# Mutating a nanobody against SLM4 from Cyberlindnera fabianii

The starting design is a 123-residue nanobody (VHH), modelled with its CDR3 running along an exposed strand of the target, the Cyberlindnera fabianii protein SLM4. Nothing here is measured in the lab: the structures are computed, and each outcome reflects how a prediction rates the interface.

Target sequence: MVMLVARNFDDLLRQGLTPVPTTSKIVHALTITQPSGTPLSTVTQANDTHSLTKVKMYALVAVRQGISEEVSRLEIEDKDVYCCLVPGTQLGVVAVCEKGYPQGIIIKRMRNLRENLTELKKFEIDEEYGDGY

Starting nanobody: QVQLQESGGGLVQAGGSLRLSCAASERLSSILSVGWFRQAPGREREFLAQIKTRNGRTYYAESVKDRTTISRDNAKNTVYLEMNNLNADDTGIYFCAALVRREGSSNDYIIYWGQGTQVTVSS

A model of the two together, with the target as the first chain:
Amino acid sequence: MVMLVARNFDDLLRQGLTPVPTTSKIVHALTITQPSGTPLSTVTQANDTHSLTKVKMYALVAVRQGISEEVSRLEIEDKDVYCCLVPGTQLGVVAVCEKGYPQGIIIKRMRNLRENLTELKKFEIDEEYGDGY
Amino acid sequence: QVQLQESGGGLVQAGGSLRLSCAASERLSSILSVGWFRQAPGREREFLAQIKTRNGRTYYAESVKDRTTISRDNAKNTVYLEMNNLNADDTGIYFCAALVRREGSSNDYIIYWGQGTQVTVSS
């Protein structure tokens, strides 16, 4: 596959930033990380003043503490950070939320993202010559 | 709730070394990991190093990994940070932080921060 994978991730991630009418609290950022915790793709709210450095730190802490396919929540500073592993990959999905963002909403969005990312990576693996067995 | 106390900060000359301690109010075995962070004047807090308290596995920020060591002493409930070849960019407040699983939950975690210790590197 020669398509730019990062652009596909951005469009998918931006769906998770969509405002929800039942709360004024927001998701500040969504990111996909490599196994090291290094961000592969990050999207933020329009006009969000959060430093990418701070988002990278939250993502690194969340991923390096150990992630699983189940969505986990990390309370850090004034944020709630959610993360999970994309099954069959070494990629993490991390959501940096305003403290008190409704858990049910973000967990559902994270699960949907995880499912969609799993399907997207499946297509990349099938197209890429990486399995010599 | 975990309480953390950093010590060992102060004035250090460029090219010198720092050695910081982070004493925890709980046994290290009840803490998942301890990390060190720093915040330079006018900048945001950045990750430096982490140690998993049960198995001793360590992780380092790429920018400092060649001159930094994190270690632990389970008997003293203390985690240490050593950093060599200091320069002016290393000036800042150094914090330790403990990652703990929230009681009654399988997937909720919280970070407890120490108060921080000032390190000043003079040329």

Numbering is sequential along each chain, with no antibody scheme. The binder's Asn107, Tyr109 and Ile111 form backbone hydrogen bonds with target Arg73 and Glu75. Next to this strand pairing, framework Phe37 and Phe47 cover a target helix at Met57, Leu60 and Val61, while CDR2 meets its Arg64 and Gln65.

Every mutation is in the binder, and each mutant is built on and compared with the parent, the leading design at that point.

## R102I

Predicted binding is unchanged, and the parent stays. Arg102 in CDR3 forms a salt bridge with target Glu75 but also sits near the positive Arg73. Isoleucine only grazes both. Losing an attraction and a repulsion together may roughly cancel out.

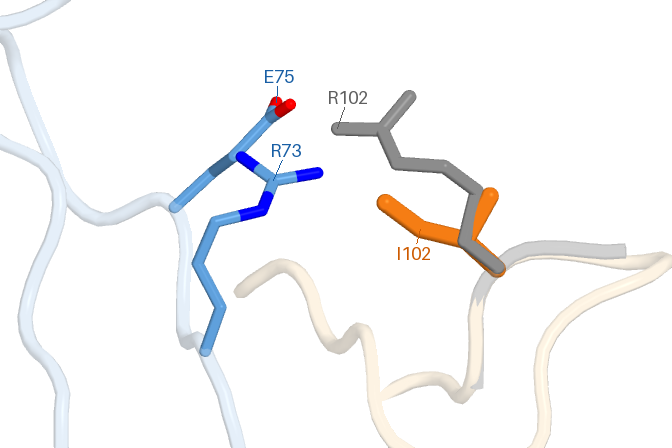
R102I beside target Arg73 and Glu75, with the old side chain gray, the new one orange and target residues blue. The close-ups each come from a single predicted structure, whose polar contacts are dashed; only those that persist from model to model count as bonds in the text.

## Y59D

This mutation is predicted to be neutral and is not kept. Tyr59 in CDR2 lies against target Arg64, whereas aspartate makes a salt bridge with it. An exposed ion pair competes with water, so it may be worth no more than the ring contact it replaces.

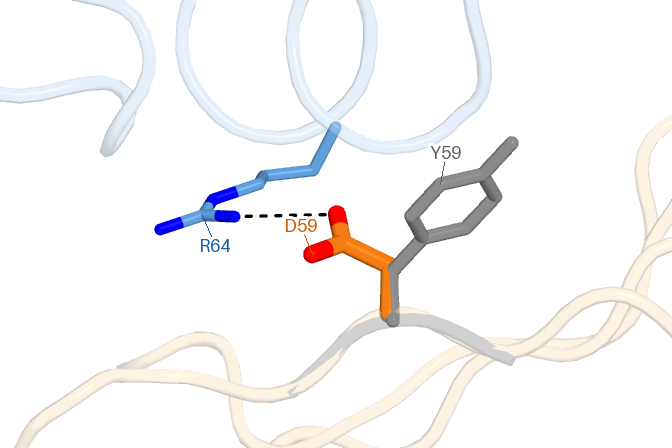
Y59D at target Arg64, with the old binder overlaid on the new pose.

## Y109H and I110Y

This mutant is a far poorer predicted binder and is dropped. In the parent's CDR3, Tyr109 rests against target Ser72 and Leu74 while pairing with the strand's backbone, and Ile110 touches Glu75. The mutant cannot be placed reliably, so its contacts are unknown and neither mutation can be singled out.

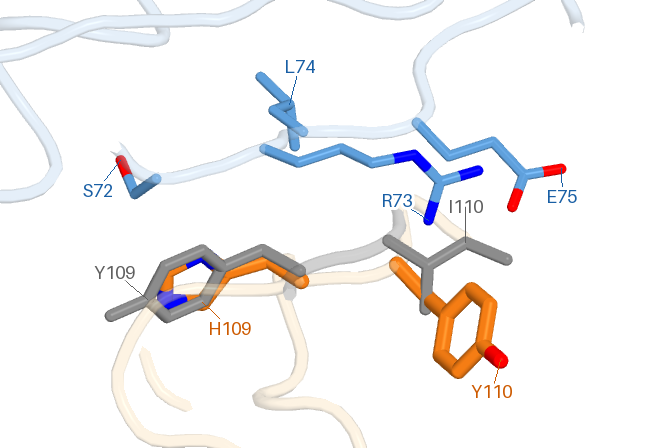
Y109H and I110Y overlaid on the parent's pose, near target Ser72, Arg73, Leu74 and Glu75.

## I111V

Predicted binding is improved, making this the new parent. Valine keeps the backbone hydrogen bond to target Glu75 and the contact with Ile76, but loses isoleucine's contact with Leu74. Both side chains are β-branched and suit a strand, and the contacts do not explain the gain.

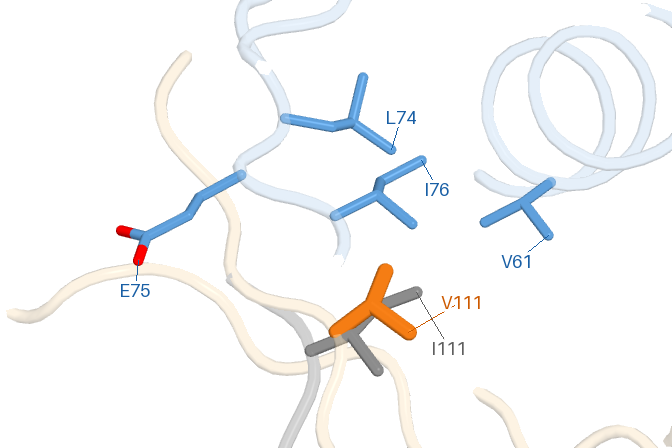
I111V among target Val61, Leu74, Glu75 and Ile76.

## S106I and I110K

Together these are expected to enhance affinity, and both are carried forward. Ser106 has no consistent target contact, while isoleucine reaches the target's own Ile107. Binder Ile110, by now only brushing target Glu75, becomes a lysine that lies along it and forms a salt bridge. Framework Glu44 also gains a salt bridge to target Lys54. The new hydrophobic contact and the charge pairing could each help.

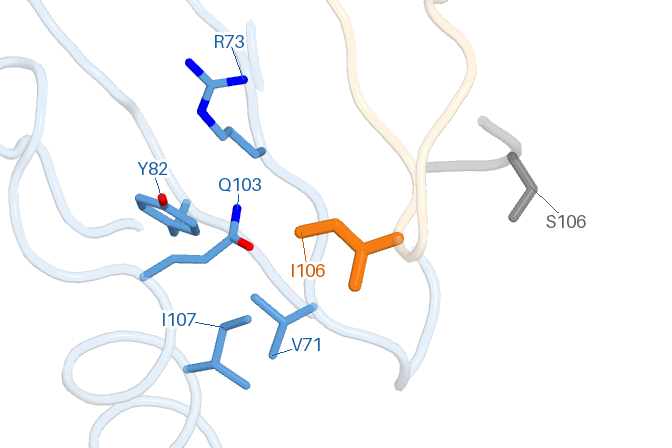
S106I near target Tyr82, Gln103 and Ile107, with the old binder overlaid on the new pose.

## Y109P

Proline here is predicted to be severely damaging and is rejected. The parent's Tyr109 contacts target Gln65 and Leu74, and its backbone bonds to Arg73 and Glu75. The mutant has no dependable pose. Proline lacks a backbone NH, so it probably breaks the strand pairing as well as removing the aromatic contact.

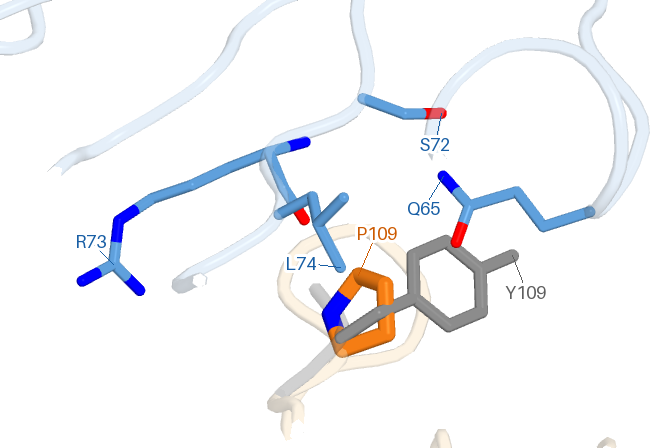
Y109P overlaid on the parent's pose, near target Gln65, Arg73 and Leu74.

## Y59F and N107P

The pair is predicted to be beneficial and becomes the parent. Phe59 keeps the tyrosine's contacts with target Leu60 and Arg64 and adds Ser36. Pro107 retains contact with target Ser72, adds Glu70 and preserves the backbone bond to Arg73, which proline can accept through its carbonyl.

Binder Ile106 now also reaches target Ser72 and Tyr82. Proline may be holding the loop in a useful shape, although its effect cannot be separated from that of Phe59.

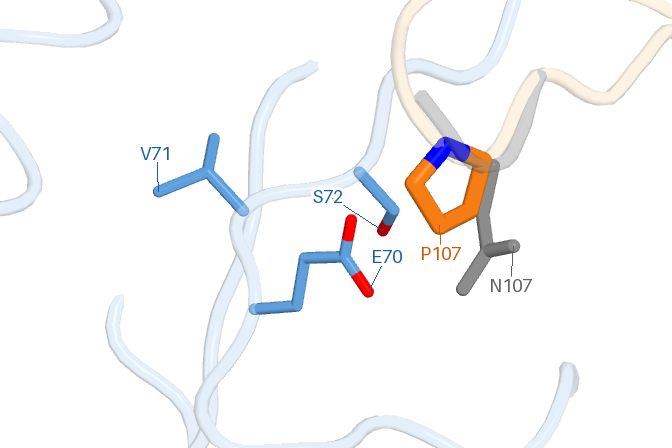
N107P beside target Glu70, Val71 and Ser72.

## P107L and D108P

Predicted binding is sharply reduced, so neither mutation stays. They remove Pro107 from beside target Glu70 and Ser72, along with Asp108's salt bridge to Arg73. No trustworthy pose emerges. Moving the proline one step along may distort the paired stretch of CDR3, but the leucine could also be responsible.

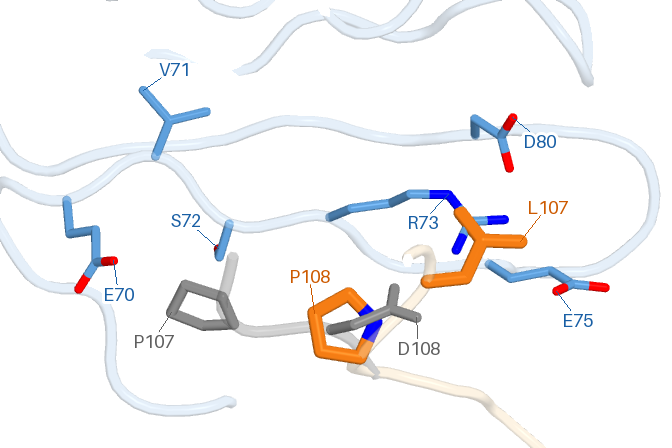
P107L and D108P overlaid on the parent's pose, near target Glu70, Ser72 and Arg73.

## F59L and L99R

This combination is predicted to be strongly deleterious and is discarded. Leu59 still touches target Arg64 but loses Ser36 and Leu60. In CDR3, Arg99 contacts target Gln65 as leucine did, bringing a charge without gaining a salt bridge. Binder Lys52 also loses its hydrogen bond to Arg64's backbone. Either mutation might loosen the fit against the helix.

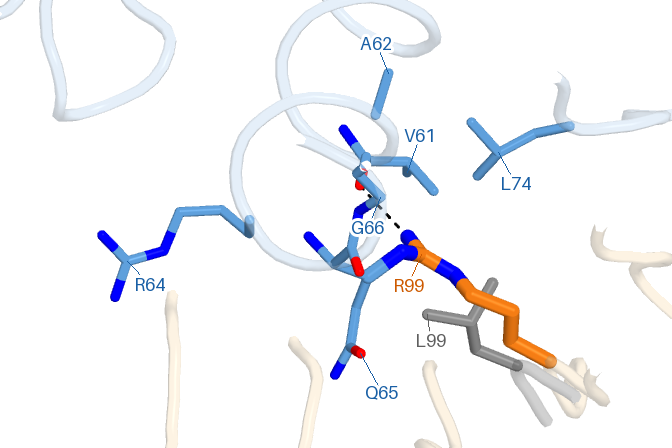
L99R near target Val61, Arg64, Gln65 and Leu74.

## F59L and I106Q

The result is a much poorer predicted binder, and the parent stands. Leu59 again holds only target Arg64. Gln106 gives up isoleucine's fit against target Ser72, Tyr82 and Ile107, merely skimming Glu70, Gln103 and Ile107. Nonpolar contact shrinks at both sites, which plausibly adds up.

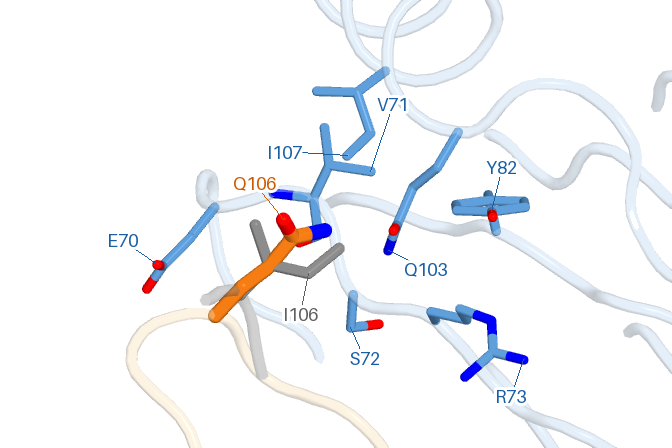
I106Q among target Glu70, Tyr82, Gln103 and Ile107.

## I106N

Asparagine is expected to reduce affinity and is not adopted. It leaves target Ser72, Tyr82 and Ile107 and makes only a glancing contact with Glu70. As a single mutation, this is direct support for Ile106: a small polar amide seems a poor substitute on this largely hydrophobic patch.

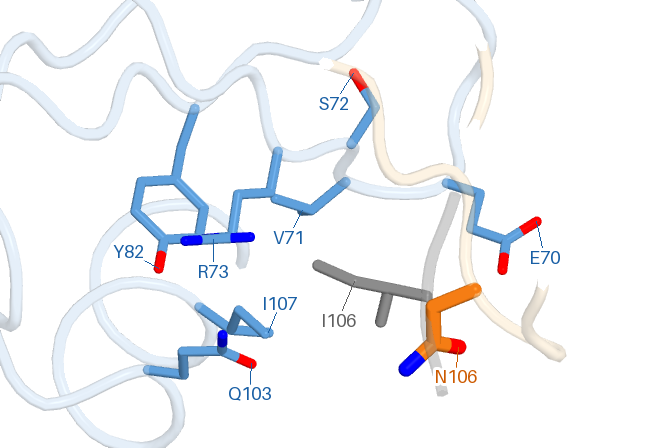
I106N near target Glu70, Ser72, Tyr82 and Ile107.

## I106E

Predicted binding is reduced, and isoleucine stays. Glutamate makes no lasting target contact, abandoning the same patch. A carboxylate is costly to strip of water, which probably keeps it away from target Tyr82 and Ile107.

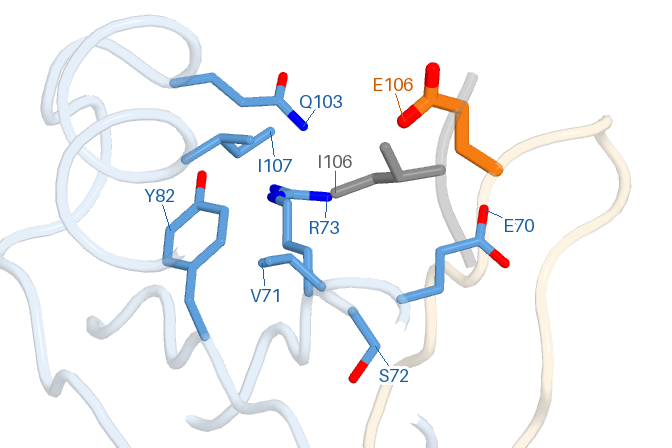
I106E near target Ser72, Tyr82 and Ile107.

## V111L

Leucine is predicted to be tolerated, but does not displace valine. It keeps the backbone bond to target Glu75 and the Ile76 contact, and extends to Val61. Meanwhile, binder Trp113 loses target Ile76, and Phe59 loses Ser36 and Leu60, so gains and losses may balance. Since leucine fits, valine's earlier advantage is unlikely to be simply about size.

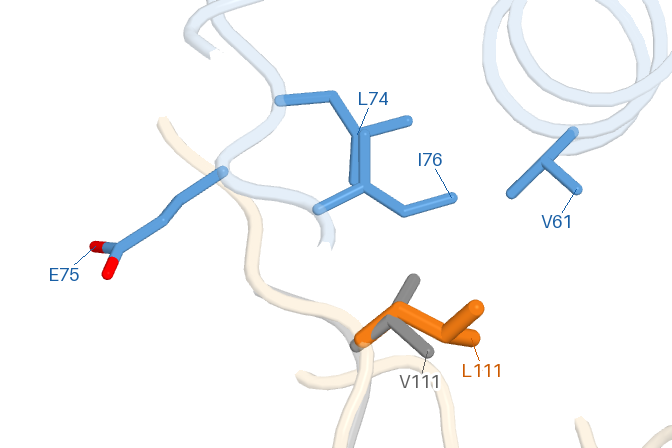
V111L among target Val61, Leu74, Glu75 and Ile76.

## D108Y

This mutation is predicted to be neutral, leaving the parent in place. Tyrosine gives up aspartate's salt bridge to target Arg73, but still lies against that residue and hydrogen-bonds to Glu75. Binder Arg102 loses both its bridge to Glu75 and its proximity to Arg73. These charge interactions appear to be replaceable.

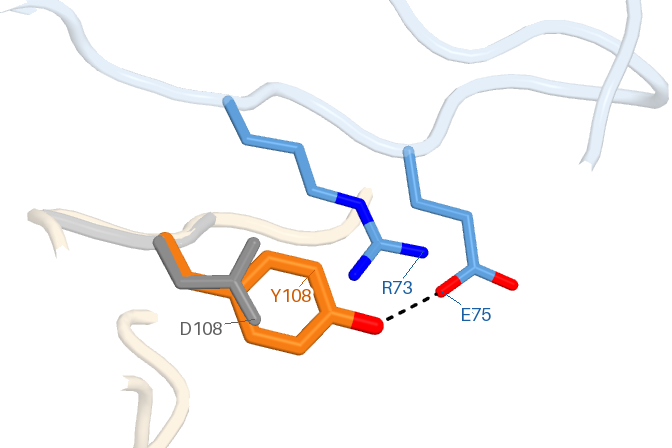
D108Y beside target Arg73 and Glu75.

## I106M and P107G

These mutations are expected to reduce affinity substantially and are set aside. Methionine, although hydrophobic, finds no stable contact in place of isoleucine's. Glycine keeps the backbone bond to target Arg73 but loses Glu70 and Ser72. Replacing two constrained residues with flexible ones may unsettle the loop, though their shares are unknown.

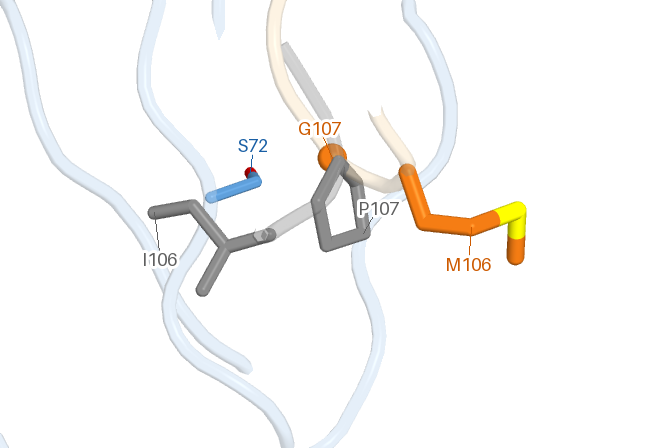
I106M and P107G near target Ser72, with the old binder overlaid on the new pose.

## F59P and Y109E

The pair is predicted to be deleterious and is not retained. Pro59 scarcely reaches target Arg64 and loses Ser36 and Leu60. Glu109 keeps the backbone bonds to target Arg73 and Glu75, but loses tyrosine's contacts with Gln65 and Leu74. The strand pairing survives, so the cost plausibly comes from losing one or both aromatic rings.

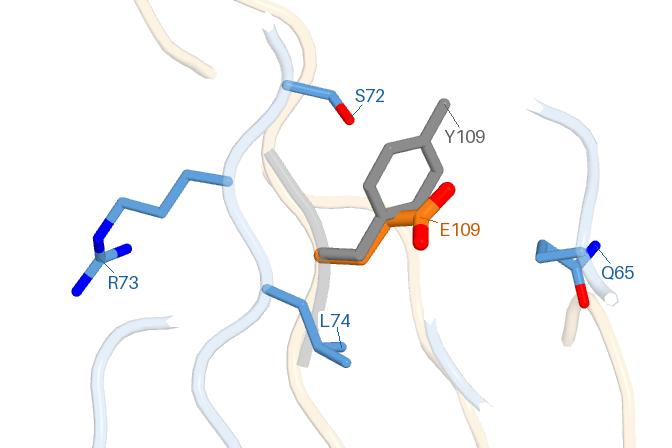
Y109E near target Gln65, Ser72, Arg73 and Leu74.

## The resulting design

The best design overall carries Y59F, S106I, N107P, I110K and I111V. It is a far better predicted binder than the start, with a confidently modelled interface.

Final nanobody: QVQLQESGGGLVQAGGSLRLSCAASERLSSILSVGWFRQAPGREREFLAQIKTRNGRTFYAESVKDRTTISRDNAKNTVYLEMNNLNADDTGIYFCAALVRREGSIPDYKVYWGQGTQVTVSS

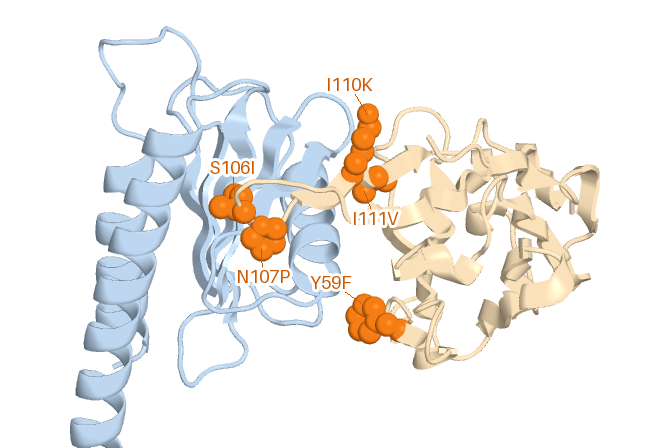
The final complex, with the target pale blue, the binder pale orange and side chains that differ from the start as orange spheres.

## What this target wants

The predictions favor a CDR3 that pairs its backbone with target Arg73 and Glu75 through binder positions 107, 109 and 111. Along that stretch, they favor isoleucine at 106 against target Tyr82 and Ile107, tyrosine at 109 over Leu74, and valine or leucine at 111 against Ile76. Proline at 107 and lysine at 110, facing target Glu75, also look favorable, though each arrived with a second mutation.

On the helix side, the favored design has phenylalanine at binder position 59, spanning target Ser36, Leu60 and Arg64, although aspartate matches tyrosine there in the starting design. Framework Phe37, Phe47 and Trp113 supply further hydrophobic contact, and Glu44 and Arg45 pair with target Lys54 and Glu77, but none of these is tested by mutation. Binder positions 102 and 108 accept some substitution.

The clearest things to avoid, on these predictions, are proline at 109 and asparagine or glutamate at 106. Leucine or proline at 59, arginine at 99, proline at 108 and glycine or leucine at 107 are also suspect, but appear only in double mutants.